Redesigning a nanobody against a DUF1659 protein

The target was a DUF1659 domain-containing protein from Desulfitobacteriaceae: MSIIAEALNSALIAIYQSGSTPAGSPVTRQKSLSYVRADASEEALYDVAQALFSLSQHPLQDVQLKRNFRLIEE

The starting nanobody, numbered sequentially along its chain, was: QVQLVESGGGLVQPGGSLRLSCAASGFTISDYWMTWVRQAPGKGPEWIAVINENGNAYRTDSTKGRFTISRDNAKNTLYLQMTSLKPEDTALYYCAKDGDDDDPHDYRGPGTQVTVSS

Structure prediction before any mutation:
């Protein structure tokens, strides 16, 4: 018996600065892109996030990738 | 309430073109990342193009530059222009509103079927 991980679609999470508190600390928000192919490279996904924010007034602060797997018996 | 309705699908010969439409109501599409996603028979869903609030658009490499996302903010409608269609593009195509901090739920429409066959 062997258990394998079957990759499911992933999500790309972009965290950006939406403003500042009255004290000047950054306020962050996030947007997500669901249904990212399991085999998409991290570099390509990072480039997507950078490009989506390239003309934004909201600076991109962090890029996260959530990968999902289903465990199945072979 | 958020509603997305796709149209423009159908049967097309290889090499053909189609323009898909996604009429949105209950929200303003220019406030969100909007995507086109497809799901072929027996496969998981796959995003193929995204457009952000500023109109910047990106598309997955898997379509090799044949599909273009756009929108008409006045009509609150998202578009996908498909060209040089191949049998492998046969799938259910639907649009989606991606979640954010204000509404973490993703919303999608029921989809429009595209079938590429000779």
């Amino acid at each position: 018996m062997s258990i394998i991980a079957e990759a499911l679609n992933s999500a790309l999470i972009a965290i950006y600065q939406s403003g500042s508190t009255p004290a000047g600390s950054p306020v962050t928000r996030q947007k997500s892109l669901s249904y990212v192919r399991a085999d998409a490279s991290e570099e390509a996904l990072y480039d997507v996030a950078q490009a989506l924010f390239s003309l934004s007034q909201h600076p991109l602060q962090d890029v996260q990738l959530k990968r999902n797997f289903r465990l199945i018996e072979e | 309430q958020v509603q997305l309705v796709e149209s423009g699908g159908g049967l097309v010969q290889p090499g053909g073109s189609l323009r898909l439409s996604c009429a949105a109501s209950g929200f303003t599409i220019s406030d969100y990342w909007m995507t086109w996603v497809r799901q072929a028979p027996g496969k998981g869903p796959e995003w193929i193009a995204v457009i952000n609030e500023n109109g910047n658009a990106y598309r997955t490499d898997s379509t090799k530059g044949r599909f273009t996302i756009s929108r008409d903010n006045a009509k609150n409608t998202l578009y996908l222009q498909m060209t040089s269609l191949k049998p492998e593009d046969t799938a259910l195509y639907y649009c989606a509103k991606d979640g954010d901090d204000d509404d973490p739920h993703d919303y999608r429409g029921p989809g429009t079927q595209v079938t590429v066959s000779s």

All structures and outcomes here are computed predictions, and none has been tested by experiment.

Round 1. The swap Y58R replaced a tyrosine in the binder's CDR2 that lay against A51 in a target helix. Under Y58R, predicted affinity moved upward, and this design became the reference, the base for further swaps. The arginine kept A51 and also reached target V48, suggesting that a long, flexible side chain fitted the helix better than a ring. Elsewhere, binder N56 gained a hydrogen bond to the A51 backbone, binder S62 met target R37, and binder D98 formed a salt bridge with target K31.

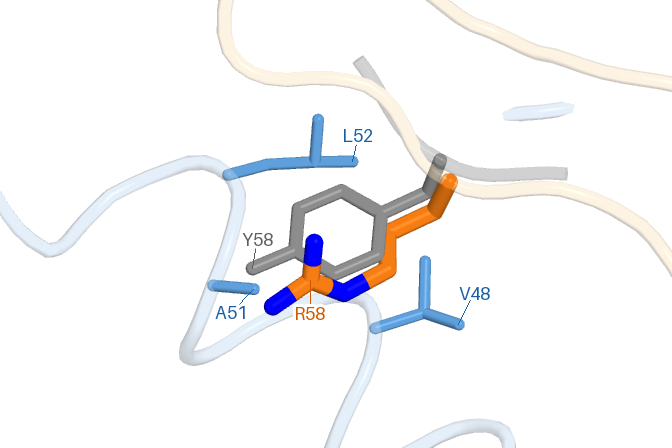
Y58R is shown with target V48, A51 and L52, with the old side chain in gray, the new one in orange and target residues in blue. Dashes in these pictures mark polar contacts in a single prediction; the discussion ignores those that don't recur across predictions.

Round 2. W33I in CDR1 came with D101K and D102S in CDR3. W33 had rested on target K31, L52 and F53, D101 had touched R29 and Q30 and hydrogen-bonded to the Q30 backbone, and D102 had formed a salt bridge with R29. The trio appeared severely detrimental to predicted binding and was dropped. The variant could not be placed reliably on the target. Losing the large ring and trading two acids for a lysine and a serine near positive R29 were both plausible causes.

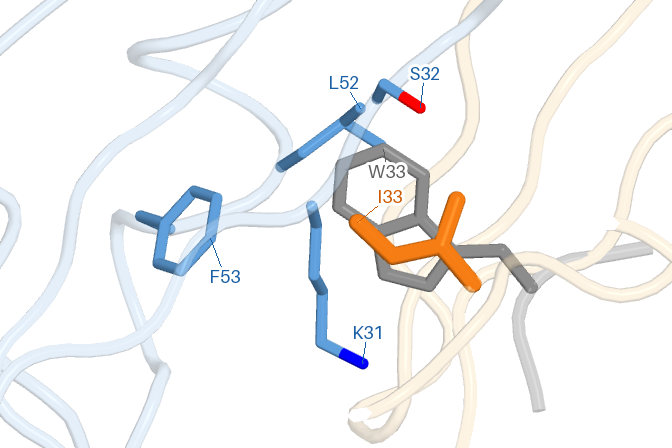
W33I is shown with target K31, S32, L52 and F53.

Round 3. This round combined N52Y, D98T and D101E. Binder N52 had touched target L52 and hydrogen-bonded to its backbone, D98 had paired with K31, and D101 had lain along R29 and Q30. Following these swaps, the nanobody was predicted to bind more weakly, so the reference stayed. No trustworthy arrangement of the complex emerged, and the loss could not be assigned to any one swap.

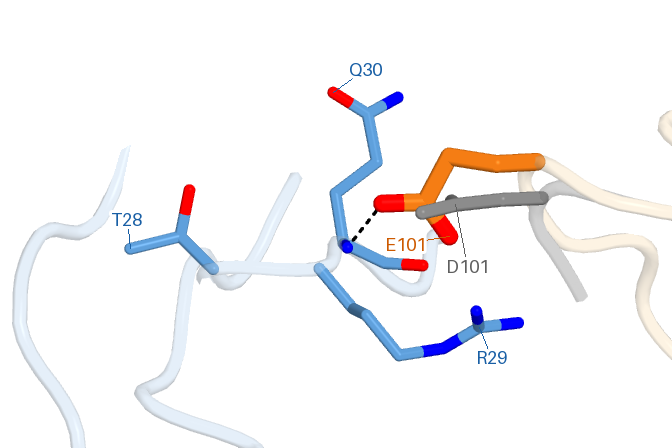
D101E is shown with target T28, R29 and Q30.

Round 4. N52D, on its own, put an acid in place of the amide that hydrogen-bonded to the backbone of target L52. Computed affinity turned out lower, and N52 was retained. The aspartate only grazed L52, and although binder R58 picked up contact with that leucine, the N56 hydrogen bond and D98 salt bridge disappeared. Aspartate has nearly the shape of asparagine but lacks its NH2 group, so the position probably needed a hydrogen bond donor.

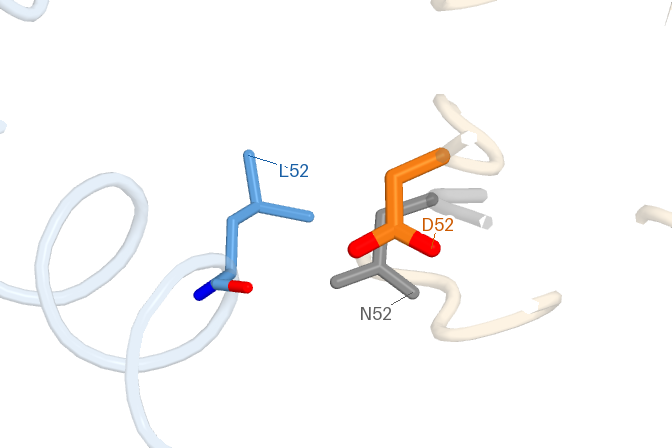
N52D is shown with target L52.

Round 5. W33Y, N56L and D98G altered the tryptophan on target K31, L52 and F53, the asparagine bonded to the A51 backbone, and the aspartate paired with K31. The variant's predicted affinity sank below that of the reference, and it was set aside. Its position on the target was too uncertain for contacts to be read. Each swap replaced an interacting side chain, so any of them could have contributed.

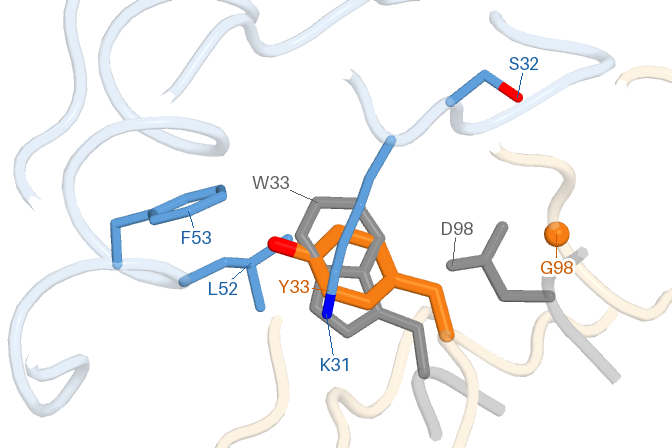
W33Y and D98G are shown with target K31, S32, L52 and F53.

Round 6. D103E lengthened a CDR3 acid that had no lasting contact with the target. Under this swap, modelled affinity hardly moved, and the reference was unchanged. The glutamate found no partner either, and keeping the same charge at an unengaged position presumably altered little.

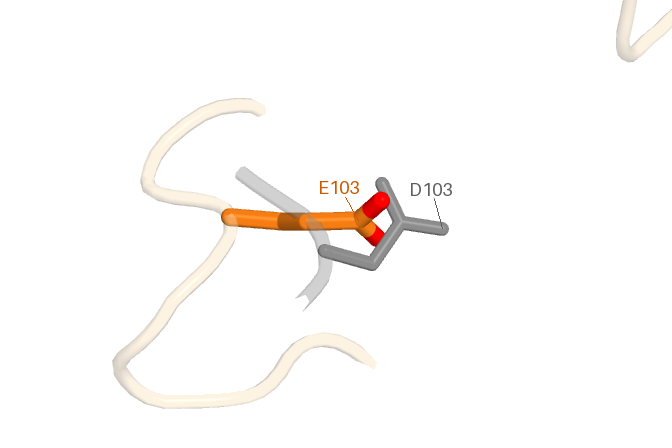
D103E is shown, with no target residue near enough to draw.

Round 7. R58W put a tryptophan where the binder's arginine had lain across target V48 and A51. The swap appeared detrimental to binding in the prediction, so R58 stayed. There was no dependable binding geometry to inspect. Since tyrosine had also done less well than arginine, this patch of helix seemed to suit a slender, flexible side chain better than an aromatic one, though charge may also have mattered.

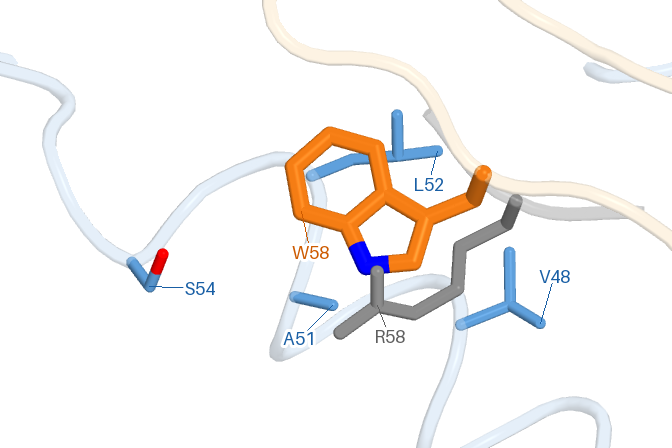
R58W is shown with target V48, A51, L52 and S54.

Round 8. T35R was paired with N56D. Binder T35 had only brushed target L33, while N56 had hydrogen-bonded to the backbone of A51. Following the pair, the nanobody was expected to bind more weakly, and neither swap was kept. The complex was again uncertain. A bulky charge beside a leucine could have been costly, as could an acid facing the helix backbone, but the round did not separate the two.

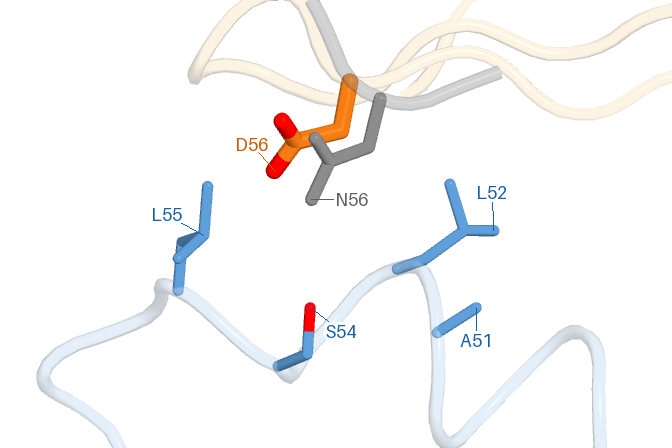
N56D is shown with target A51, L52, S54 and L55.

Round 9. W33Y was now tried alone, shrinking the ring that sat on target K31, L52 and F53. Predicted affinity turned out far lower, and the tryptophan stayed. No reliable placement was found, but W33 had spanned a target strand and helix, and tyrosine's smaller ring probably could not fill that space. The drop was steeper than in round 5, hinting that the companion swaps there had softened it.

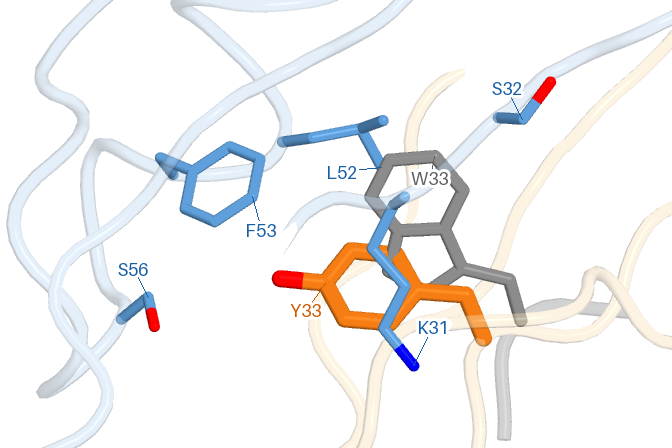
W33Y is shown with target K31, S32, L52, F53 and S56.

Round 10. N54G and N56I replaced two CDR2 asparagines. N54 had skimmed target L55 and S56, and N56 had held its hydrogen bond to the A51 backbone. This variant's computed affinity rose above that of the reference, and it took over that role. G54 made no consistent contact, while I56 settled against target L55 and binder W47 gained contact with V36. Nonpolar contact with the leucine may have outweighed the lost hydrogen bond, although glycine could also have helped the loop turn.

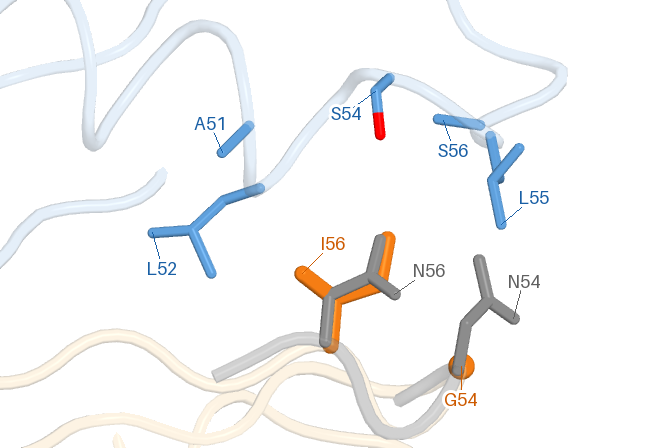
N56I and N54G are shown with target A51, L52, S54, L55 and S56.

Round 11. D103E was repeated on the new reference, where D103 still had no regular partner on the target. Under the swap, predicted affinity stayed about where it was, and D103 was kept. E103 did not engage the target. Binder W33 lost its contact with target S32, apparently at little cost.

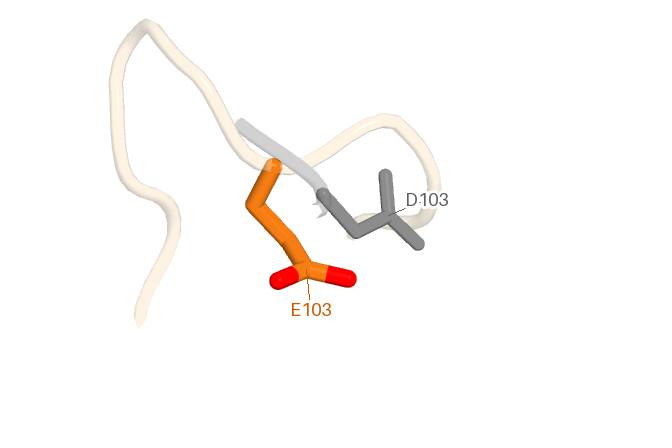
D103E is shown, with no target residue within drawing range.

Round 12. G55A in CDR2 and P104T in CDR3 changed two binder residues that had no persistent contact with the target. Together they appeared detrimental to modelled binding and were discarded. Neither new side chain engaged the target, so the contacts did not explain the loss. Glycine and proline both strongly influence backbone shape, which made an effect on the loops plausible.

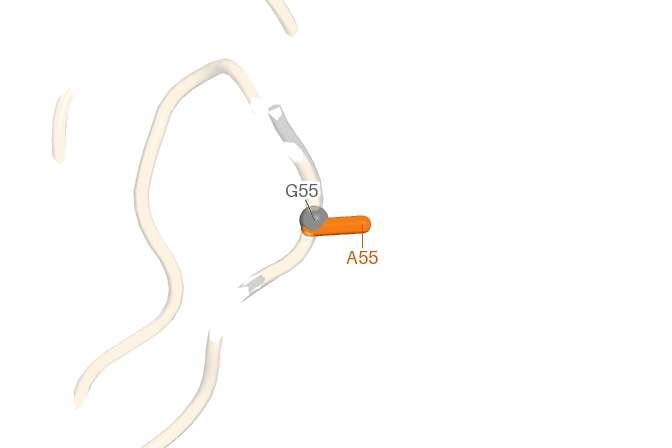
G55A is shown, with no target residue close enough to include.

Round 13. Y32L and T35L placed leucines in CDR1, where Y32 had just grazed target K31 and T35 had just grazed L33. Following these swaps, the nanobody bound more weakly in the prediction, and the reference stood. Binder L32 remained at the fringe of K31, and binder L35 pressed more fully on target L33, but W47 lost its contact with V36. The extra bulk may have displaced a neighbor, or removing the tyrosine may have unsettled the loop.

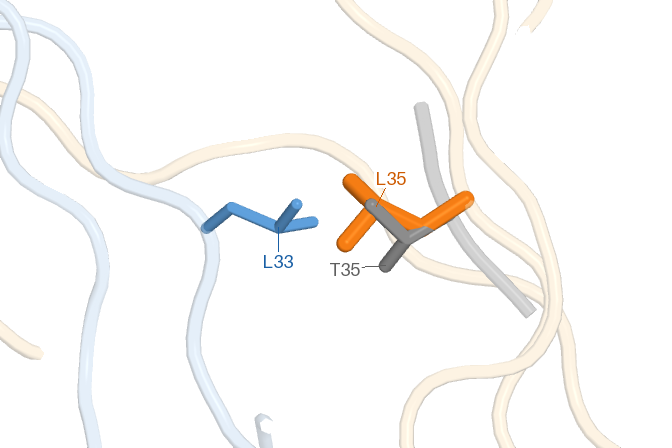
T35L is shown with target L33.

Round 14. P104T was tested alone, replacing the proline that had no stable hold on the target. Computed affinity turned out essentially unchanged, and the swap was not carried forward. T104 stayed unengaged, while binder D100 gained salt bridges with target R29 and K31 to no evident benefit. This pointed to G55A, alone or in combination, as the likely problem in round 12.

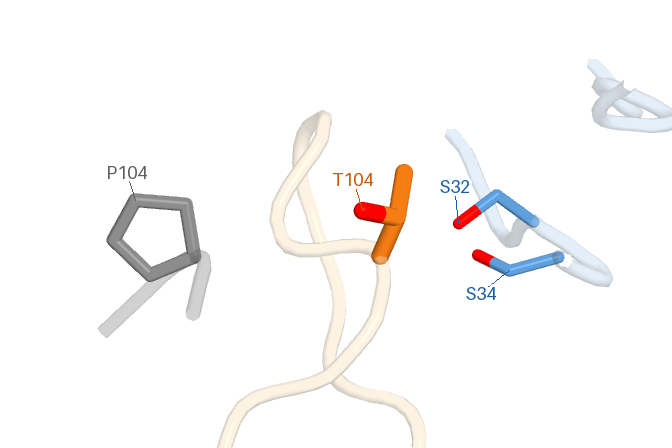
P104T is shown with target S32 and S34, with the old binder laid onto the new pose.

Round 15. G54D, D98T and D106A came together. Binder G54 had lacked a steady partner, D98 by now only brushed target K31 and S32, and D106 had hydrogen-bonded to target S34. The variant's predicted affinity climbed above that of the reference, and all three swaps were adopted. D54 lay against target L55, T98 lightly touched S32, and A106 gave up the hydrogen bond. Binder I56 also reached A51, and D100 paired with K31. Fuller contact around L55 or less crowding of negative charge in CDR3 might have explained the gain, but no swap was isolated.

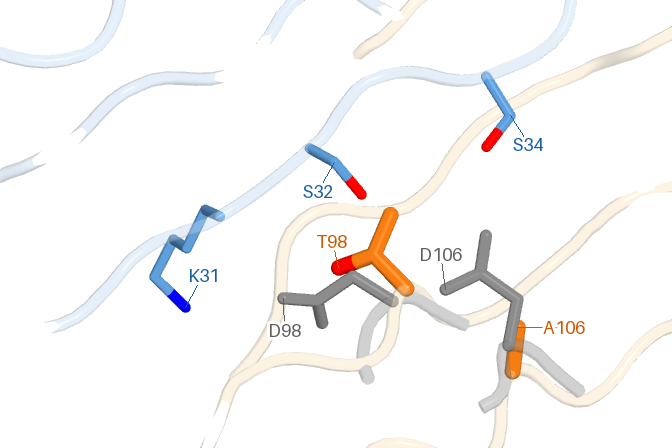
D98T and D106A are shown with target K31, S32 and S34.

Round 16. I56N restored the original asparagine where the isoleucine had nestled against target A51 and L55. Under this reversal, predicted affinity moved sharply downward, and I56 stayed. The asparagine made only glancing contact with target A51, L52, S54 and L55 and did not recover its earlier hydrogen bond. This single swap supported the idea that the patch rewarded a hydrophobic side chain.

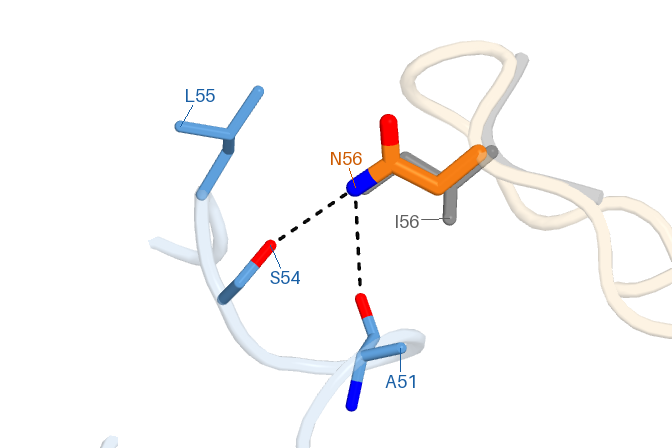
I56N is shown with target A51, S54 and L55.

The best design came from round 15 and differed from the start by N54D, N56I, Y58R, D98T and D106A. It was predicted to bind far better than the starting nanobody, with a confidently modelled interface.

Its sequence was: QVQLVESGGGLVQPGGSLRLSCAASGFTISDYWMTWVRQAPGKGPEWIAVINEDGIARRTDSTKGRFTISRDNAKNTLYLQMTSLKPEDTALYYCAKTGDDDDPHAYRGPGTQVTVSS

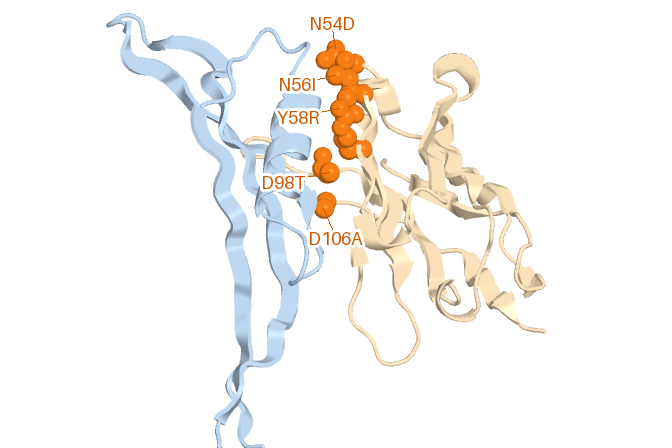
The final complex is shown with the target in pale blue, the binder in pale orange and the side chains that differ from the start as orange spheres.

Overall, the predictions favored a tryptophan at binder position 33, spanning target K31 and S32 on the strand and L52 and F53 on the helix. In CDR2 they favored an amide at 52 for the target's L52 backbone, a hydrophobic isoleucine at 56 for A51 and L55, and a long, flexible arginine at 58 for V48 and A51.

Acids faced the target's basic residues, with binder E53 and D100 at K31, D101 and D102 at R29, and E46 at R37. Binder V37, P45, W47 and V50 covered the region around target L33 and Y35, with W47 bonded backbone to backbone with Y35. None of these was swapped alone, so their individual worth remained untested.

The predictions argued against a smaller side chain at 33, an acid at 52, a return to asparagine at 56, an aromatic ring at 58 and, less certainly, replacing G55. D103E and P104T offered nothing on their own, and extra salt bridges did not automatically raise predicted affinity.